# Fitting a helical minibinder to a PadR family regulator

An arginine on a loop of the target, a PadR family transcriptional regulator, brings a positive charge to a site lined with tyrosines. The binder facing it is a 71-residue protein with three helices.

Target sequence: MSQNKITSDLLRGHTDTMILRLLSEADRYGYEIVKMIAERSGGEYELKEATMYSSVRRLEAEGDIEWYWGDESQGGRRKYFRITEKGKATHASNKENWEYAKRVLENLL

Starting binder: SEEEVARRIRAFAENLKSELKGLPFEEKLALAESRVRAYMERNGITEEQISEDKVRQLMFDFVMQYSDLLQ

Every structure here is a prediction, and every binding outcome is inferred from those predictions without measurement.

The binder's third helix makes most of the starting contacts. Its D53, R56 and D61 form salt bridges with target K35, E49 and the loop arginine R78, respectively. Binder Q57 hydrogen-bonds to target Y29, F60 lies against target G30, Y31, E49 and M52, and M64 touches target Y53 and K79. The second helix adds F25, E26 and L29, around target E49, A50 and Y53.

Each mutant is built on and compared with the template, meaning the best design so far.

## The third helix and the target's tyrosines

Q57E+F60I+S67E scores above the starting design and becomes the template. Binder E57 keeps the hydrogen bond to target Y29 and adds a salt bridge to R78, while binder E67 gains a hydrogen bond to target Y53. The smaller I60 loses target G30 and M52. The new polar contacts may outweigh that loss, but no substitution is tested alone.

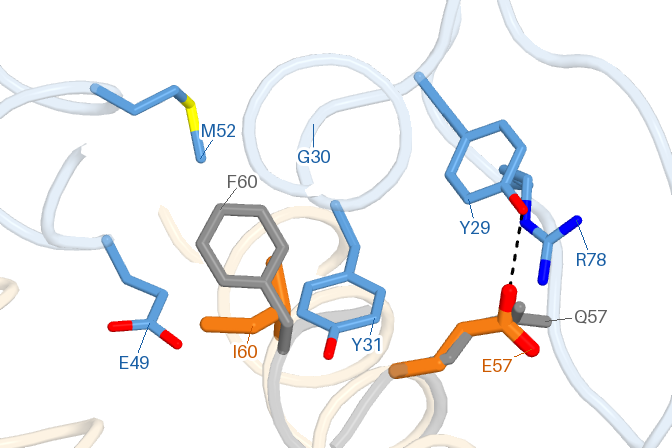
Q57E and F60I beside target Y29, Y31, M52 and R78, with old side chains gray, new ones orange and target residues blue. These views use one predicted model apiece and draw its polar contacts as dashes; the discussion ignores those that don't recur across predictions.

E57M+M64F ranks lower than the template. Methionine cannot make the polar contacts of binder E57, and phenylalanine adds bulk where M64 meets target Y53 and F81. The mutant cannot be placed reliably on the target, so its contacts are unknown.

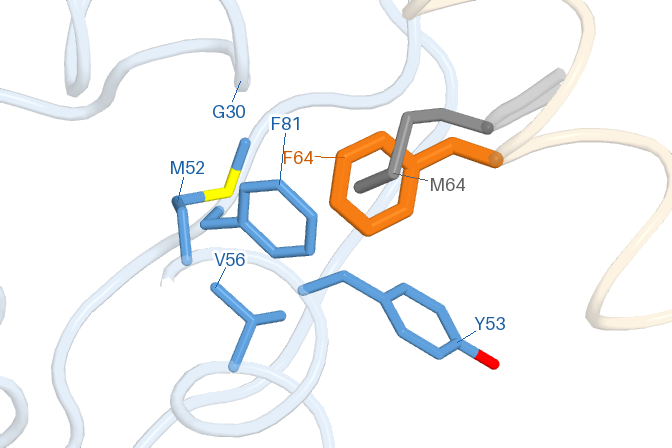
M64F among target M52, Y53 and F81.

R7L+E57Y is strongly disfavored by the calculation, with no dependable binding geometry. Binder R7, on the first helix, only grazes target Q74. The likelier cause is therefore a bulky ring at position 57, where glutamate fits against target Y29 and Y31.

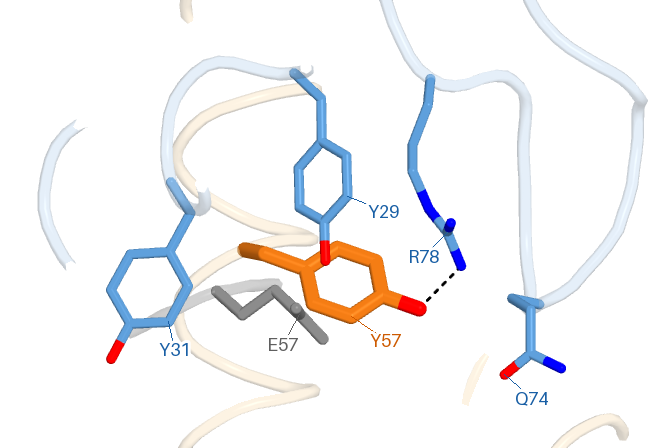
E57Y near target Y29, Y31 and R78.

With S18A+I60F+M64D, predicted affinity falls sharply and the binder's placement becomes uncertain. Binder S18 has no lasting target contact, and I60F restores the starting residue. Suspicion falls on D64, since burying a charge against target Y53 and F81 should be costly.

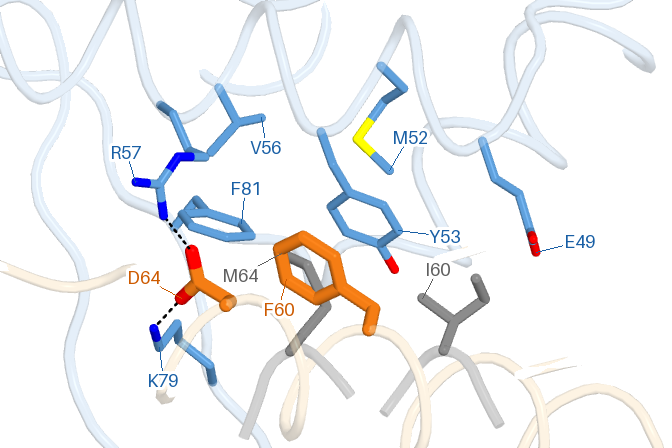
I60F and M64D with target E49, M52, Y53 and F81.

## The acids facing target R78

E14T+E26F+D61E scores far below the template and yields no trustworthy complex. In the template, binder E14 makes no steady contact, E26 rests on target A50, and D61 pairs with target R78. Glutamate keeps the charge but may be too long for that pairing, though the ring at position 26 could equally be responsible.

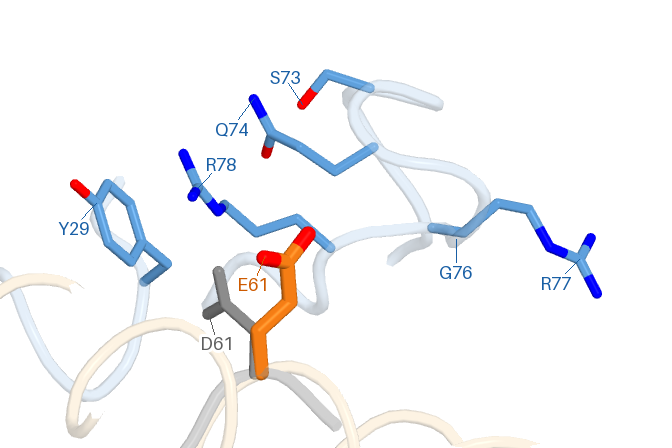
D61E, overlaid on the template's pose, near target Y29, R77 and R78.

The predicted effect of V55I+E57R is negative. Binder V55 has no regular partner on the target, whereas E57R puts a positive charge where an acid pairs with target R78. Repulsion is plausible, but there is no reliable pose to confirm it.

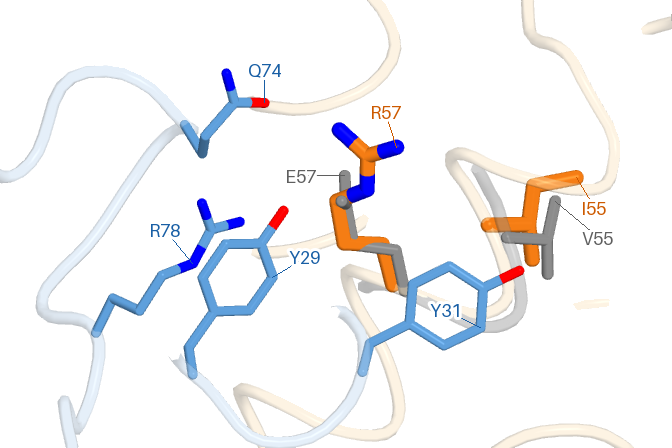
E57R and V55I with target Y29, Y31 and R78.

D61V+Q71N ranks much lower, again without a convincing placement. Binder Q71 ends the chain and makes no steady contact, so the probable cost lies in valine's inability to replace the salt bridge from D61 to target R78.

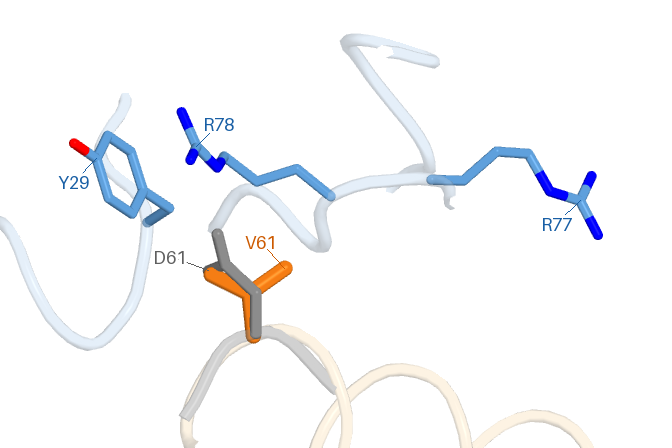
D61V, superimposed on the template's pose, beside target Y29, R77 and R78.

## The middle of the third helix

K28Q+I60F is favored by the calculation, and both substitutions are carried forward. Isoleucine reaches only target Y31 and E49, while the restored phenylalanine also covers G30 and M52. Binder position 28 has no steady contact before or after, so fuller packing by the ring is the likelier explanation. Elsewhere, binder R10 and K54 gain contacts with target G75 and Q74, although K54 also approaches the like-charged R78.

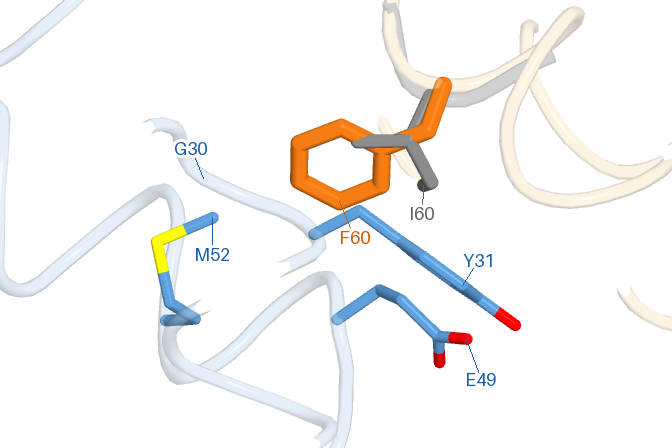
I60F against target G30, Y31, E49 and M52.

E57Q+D61S has a large negative predicted effect. Both salt bridges to target R78 disappear: binder S61 only brushes the arginine, and Q57 keeps target Y31 but loses Y29. Together with the D61V mutant, this suggests that an acid at position 61 matters.

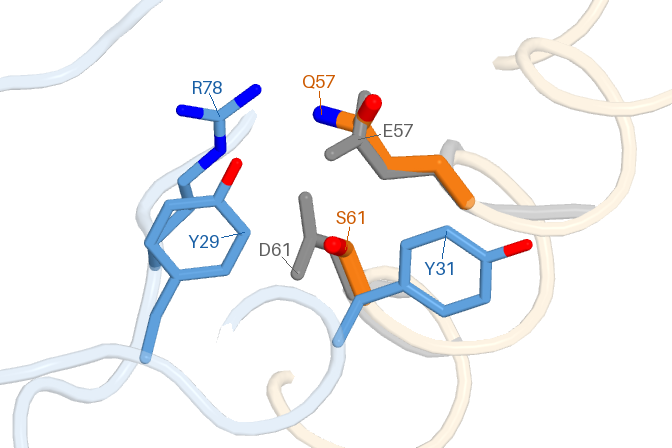
E57Q and D61S facing target Y29, Y31 and R78.

Predicted affinity rises with V63L+M64F, which becomes the template. Binder F64 keeps methionine's contacts with target Y53 and F81 and adds M52 and K79, as a broad ring might in a largely nonpolar hollow. Binder L63 makes no steady contact but could adjust the helix, and F60 now reaches target V34. M64F also appears in the disfavored E57M+M64F, so any benefit seems to depend on its surroundings.

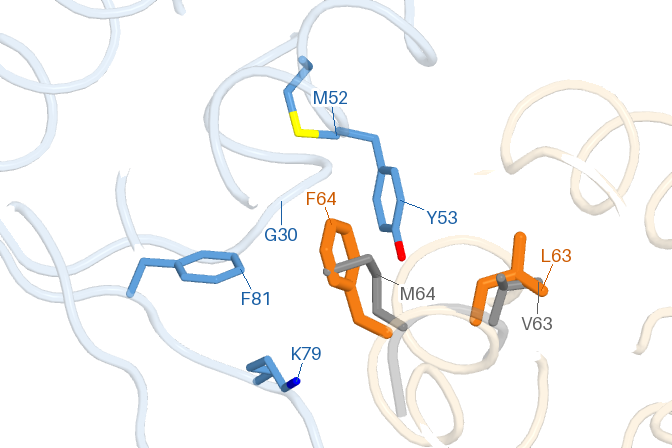
M64F and V63L with target M52, Y53, K79 and F81.

E57R+F60W ranks far below this template. Tryptophan touches the same target residues as phenylalanine, although binder F64 loses target M52. The new arginine keeps target Y31 but gives up Y29 and the salt bridge to R78. Charge reversal, crowding by the larger ring, or both may be responsible.

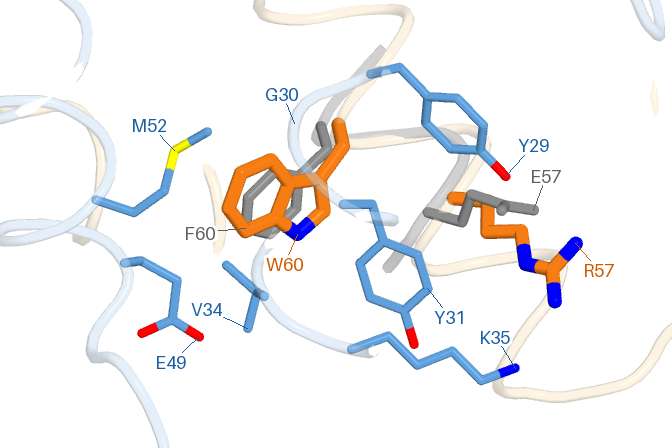
F60W and E57R beside target Y29, Y31, V34 and M52.

The calculation strongly disfavors G22D+F60M+E67D. Binder position 22, in a loop, remains without a steady partner, while M60 loses target G30, V34 and M52. Binder D67 keeps the hydrogen bond to target Y53 but switches its salt bridge from target K79 to R57. Thinner packing and the changed pairing are both possible causes.

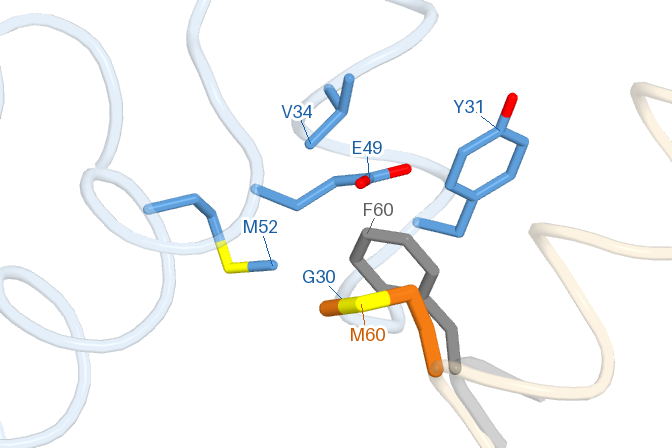
F60M among target G30, Y31, V34, E49 and M52.

## Around target Q74 and Y31

E3R+K54N scores far below the template, and its position on the target is unresolved. Binder E3 only skims target Q74, while K54 hydrogen-bonds to it. The shorter asparagine may miss that bond, and any relief from removing a positive charge near target R78 does not rescue the pair.

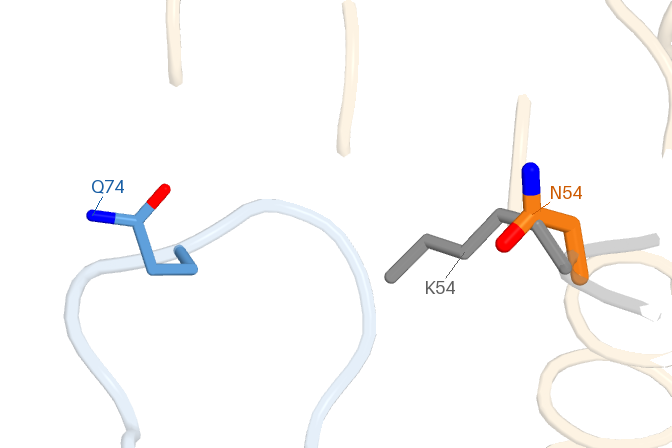
K54N next to target Q74.

E57M+F60N ranks about level with the template, which stays in place. Binder M57 still lies against target Y29 and Y31 but lacks the hydrogen bond and salt bridge, and N60 touches only target Y31. The contacts do not explain why these losses cost so little. Neither E57 nor F60 can therefore be called indispensable.

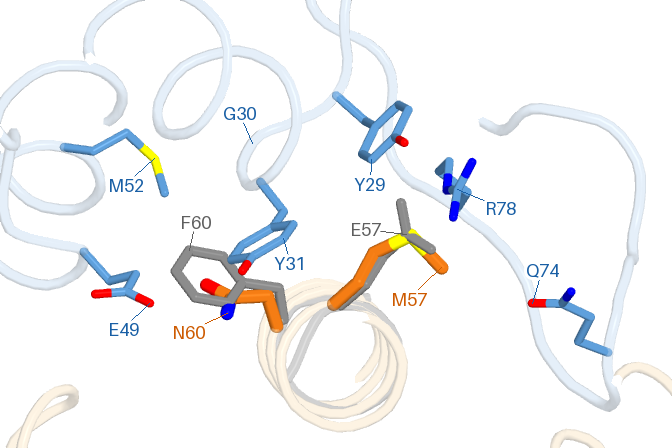
F60N and E57M with target Y29, Y31, M52 and R78.

## Around target E49 and Y53

Predicted affinity falls steeply with F25Y+E26D, both on the second helix. Binder Y25 keeps target Y53 but trades E49 for A50, and the shorter D26 loses its contact with A50. These modest shifts do not readily account for so large a drop.

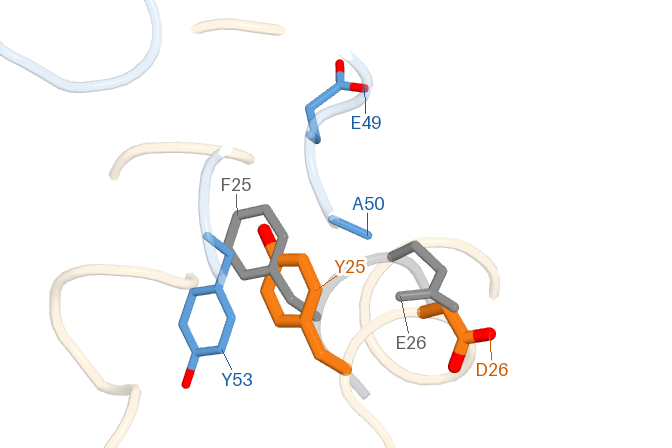
F25Y and E26D near target E49, A50 and Y53.

R7S+R56W has a strongly negative predicted effect. Binder R7 rests on target Q74 in this template, and serine loses that contact. Binder W56 still lies on target Y31 but cannot form arginine's salt bridge with E49, which may be the greater loss.

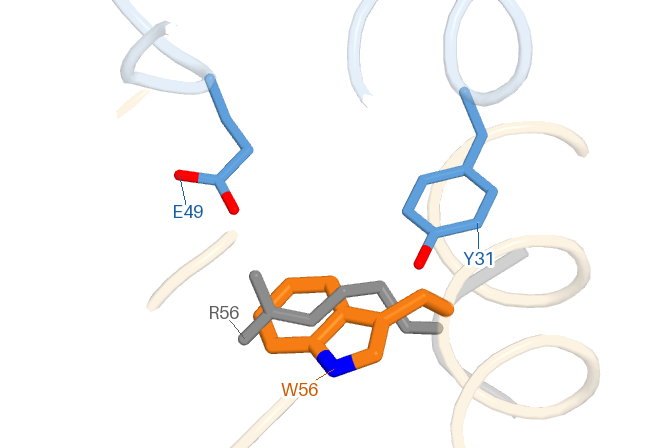
R56W beside target Y31 and E49.

Q28K+F64M+E67D ranks much lower than the template. Binder K28 has no steady contact, and M64 gives up packing against target M52 and K79, despite making a backbone hydrogen bond to K79. Binder D67 again pairs with target R57 instead of K79. Both mutants containing E67D fare poorly, but each also removes a phenylalanine, so the causes remain entangled.

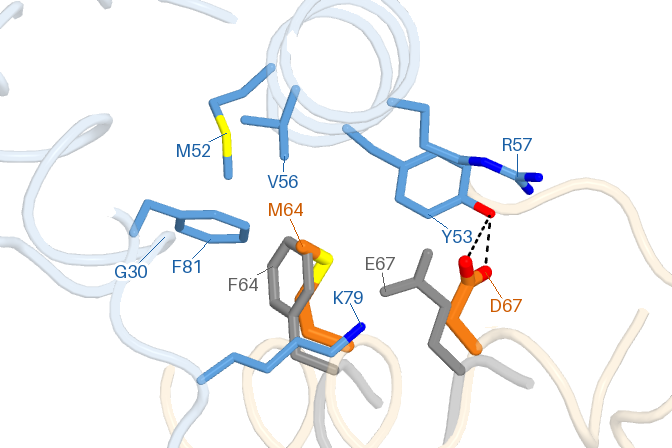
F64M and E67D with target M52, Y53, R57, K79 and F81.

## The interface as a whole

The best design is the template established by V63L+M64F, and it ranks far above the start. It carries K28Q+Q57E+V63L+M64F+S67E, with position 60 back at its original phenylalanine.

Final binder: SEEEVARRIRAFAENLKSELKGLPFEEQLALAESRVRAYMERNGITEEQISEDKVRELMFDFLFQYEDLLQ

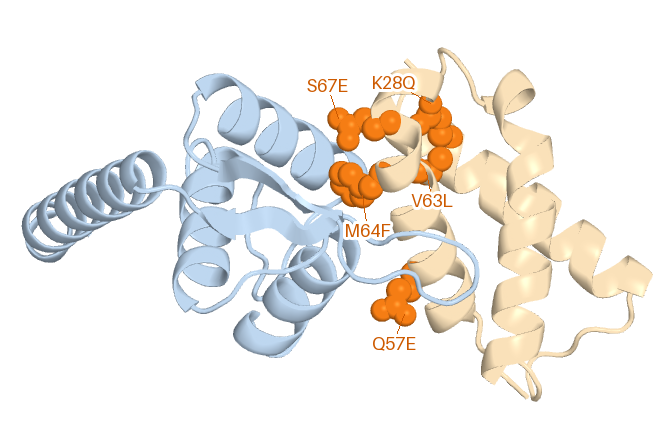
The final complex, with the target pale blue, the binder pale orange and side chains that differ from the start as orange spheres.

The predictions favor a helix with a nonpolar center and polar partners around it. Phenylalanines at binder positions 60 and 64 cover the target from Y31 across M52 to Y53 and F81. Beside them, binder D61 and E57 pair with target R78, R56 with target E49, and E67 with target Y53 and K79. Binder K54, at target Q74, and F25 and E26 on the second helix also seem worth keeping.

The calculations argue against arginine or tyrosine at binder position 57, an acid at 64, replacing D61 or R56, and shortening the acids at 26 and 67. All of these preferences are inferred from combined substitutions. Positions 57 and 60 have some latitude, since methionine and asparagine together are tolerated there, but the most favored arrangement keeps aromatic rings over target M52 and acids facing R78.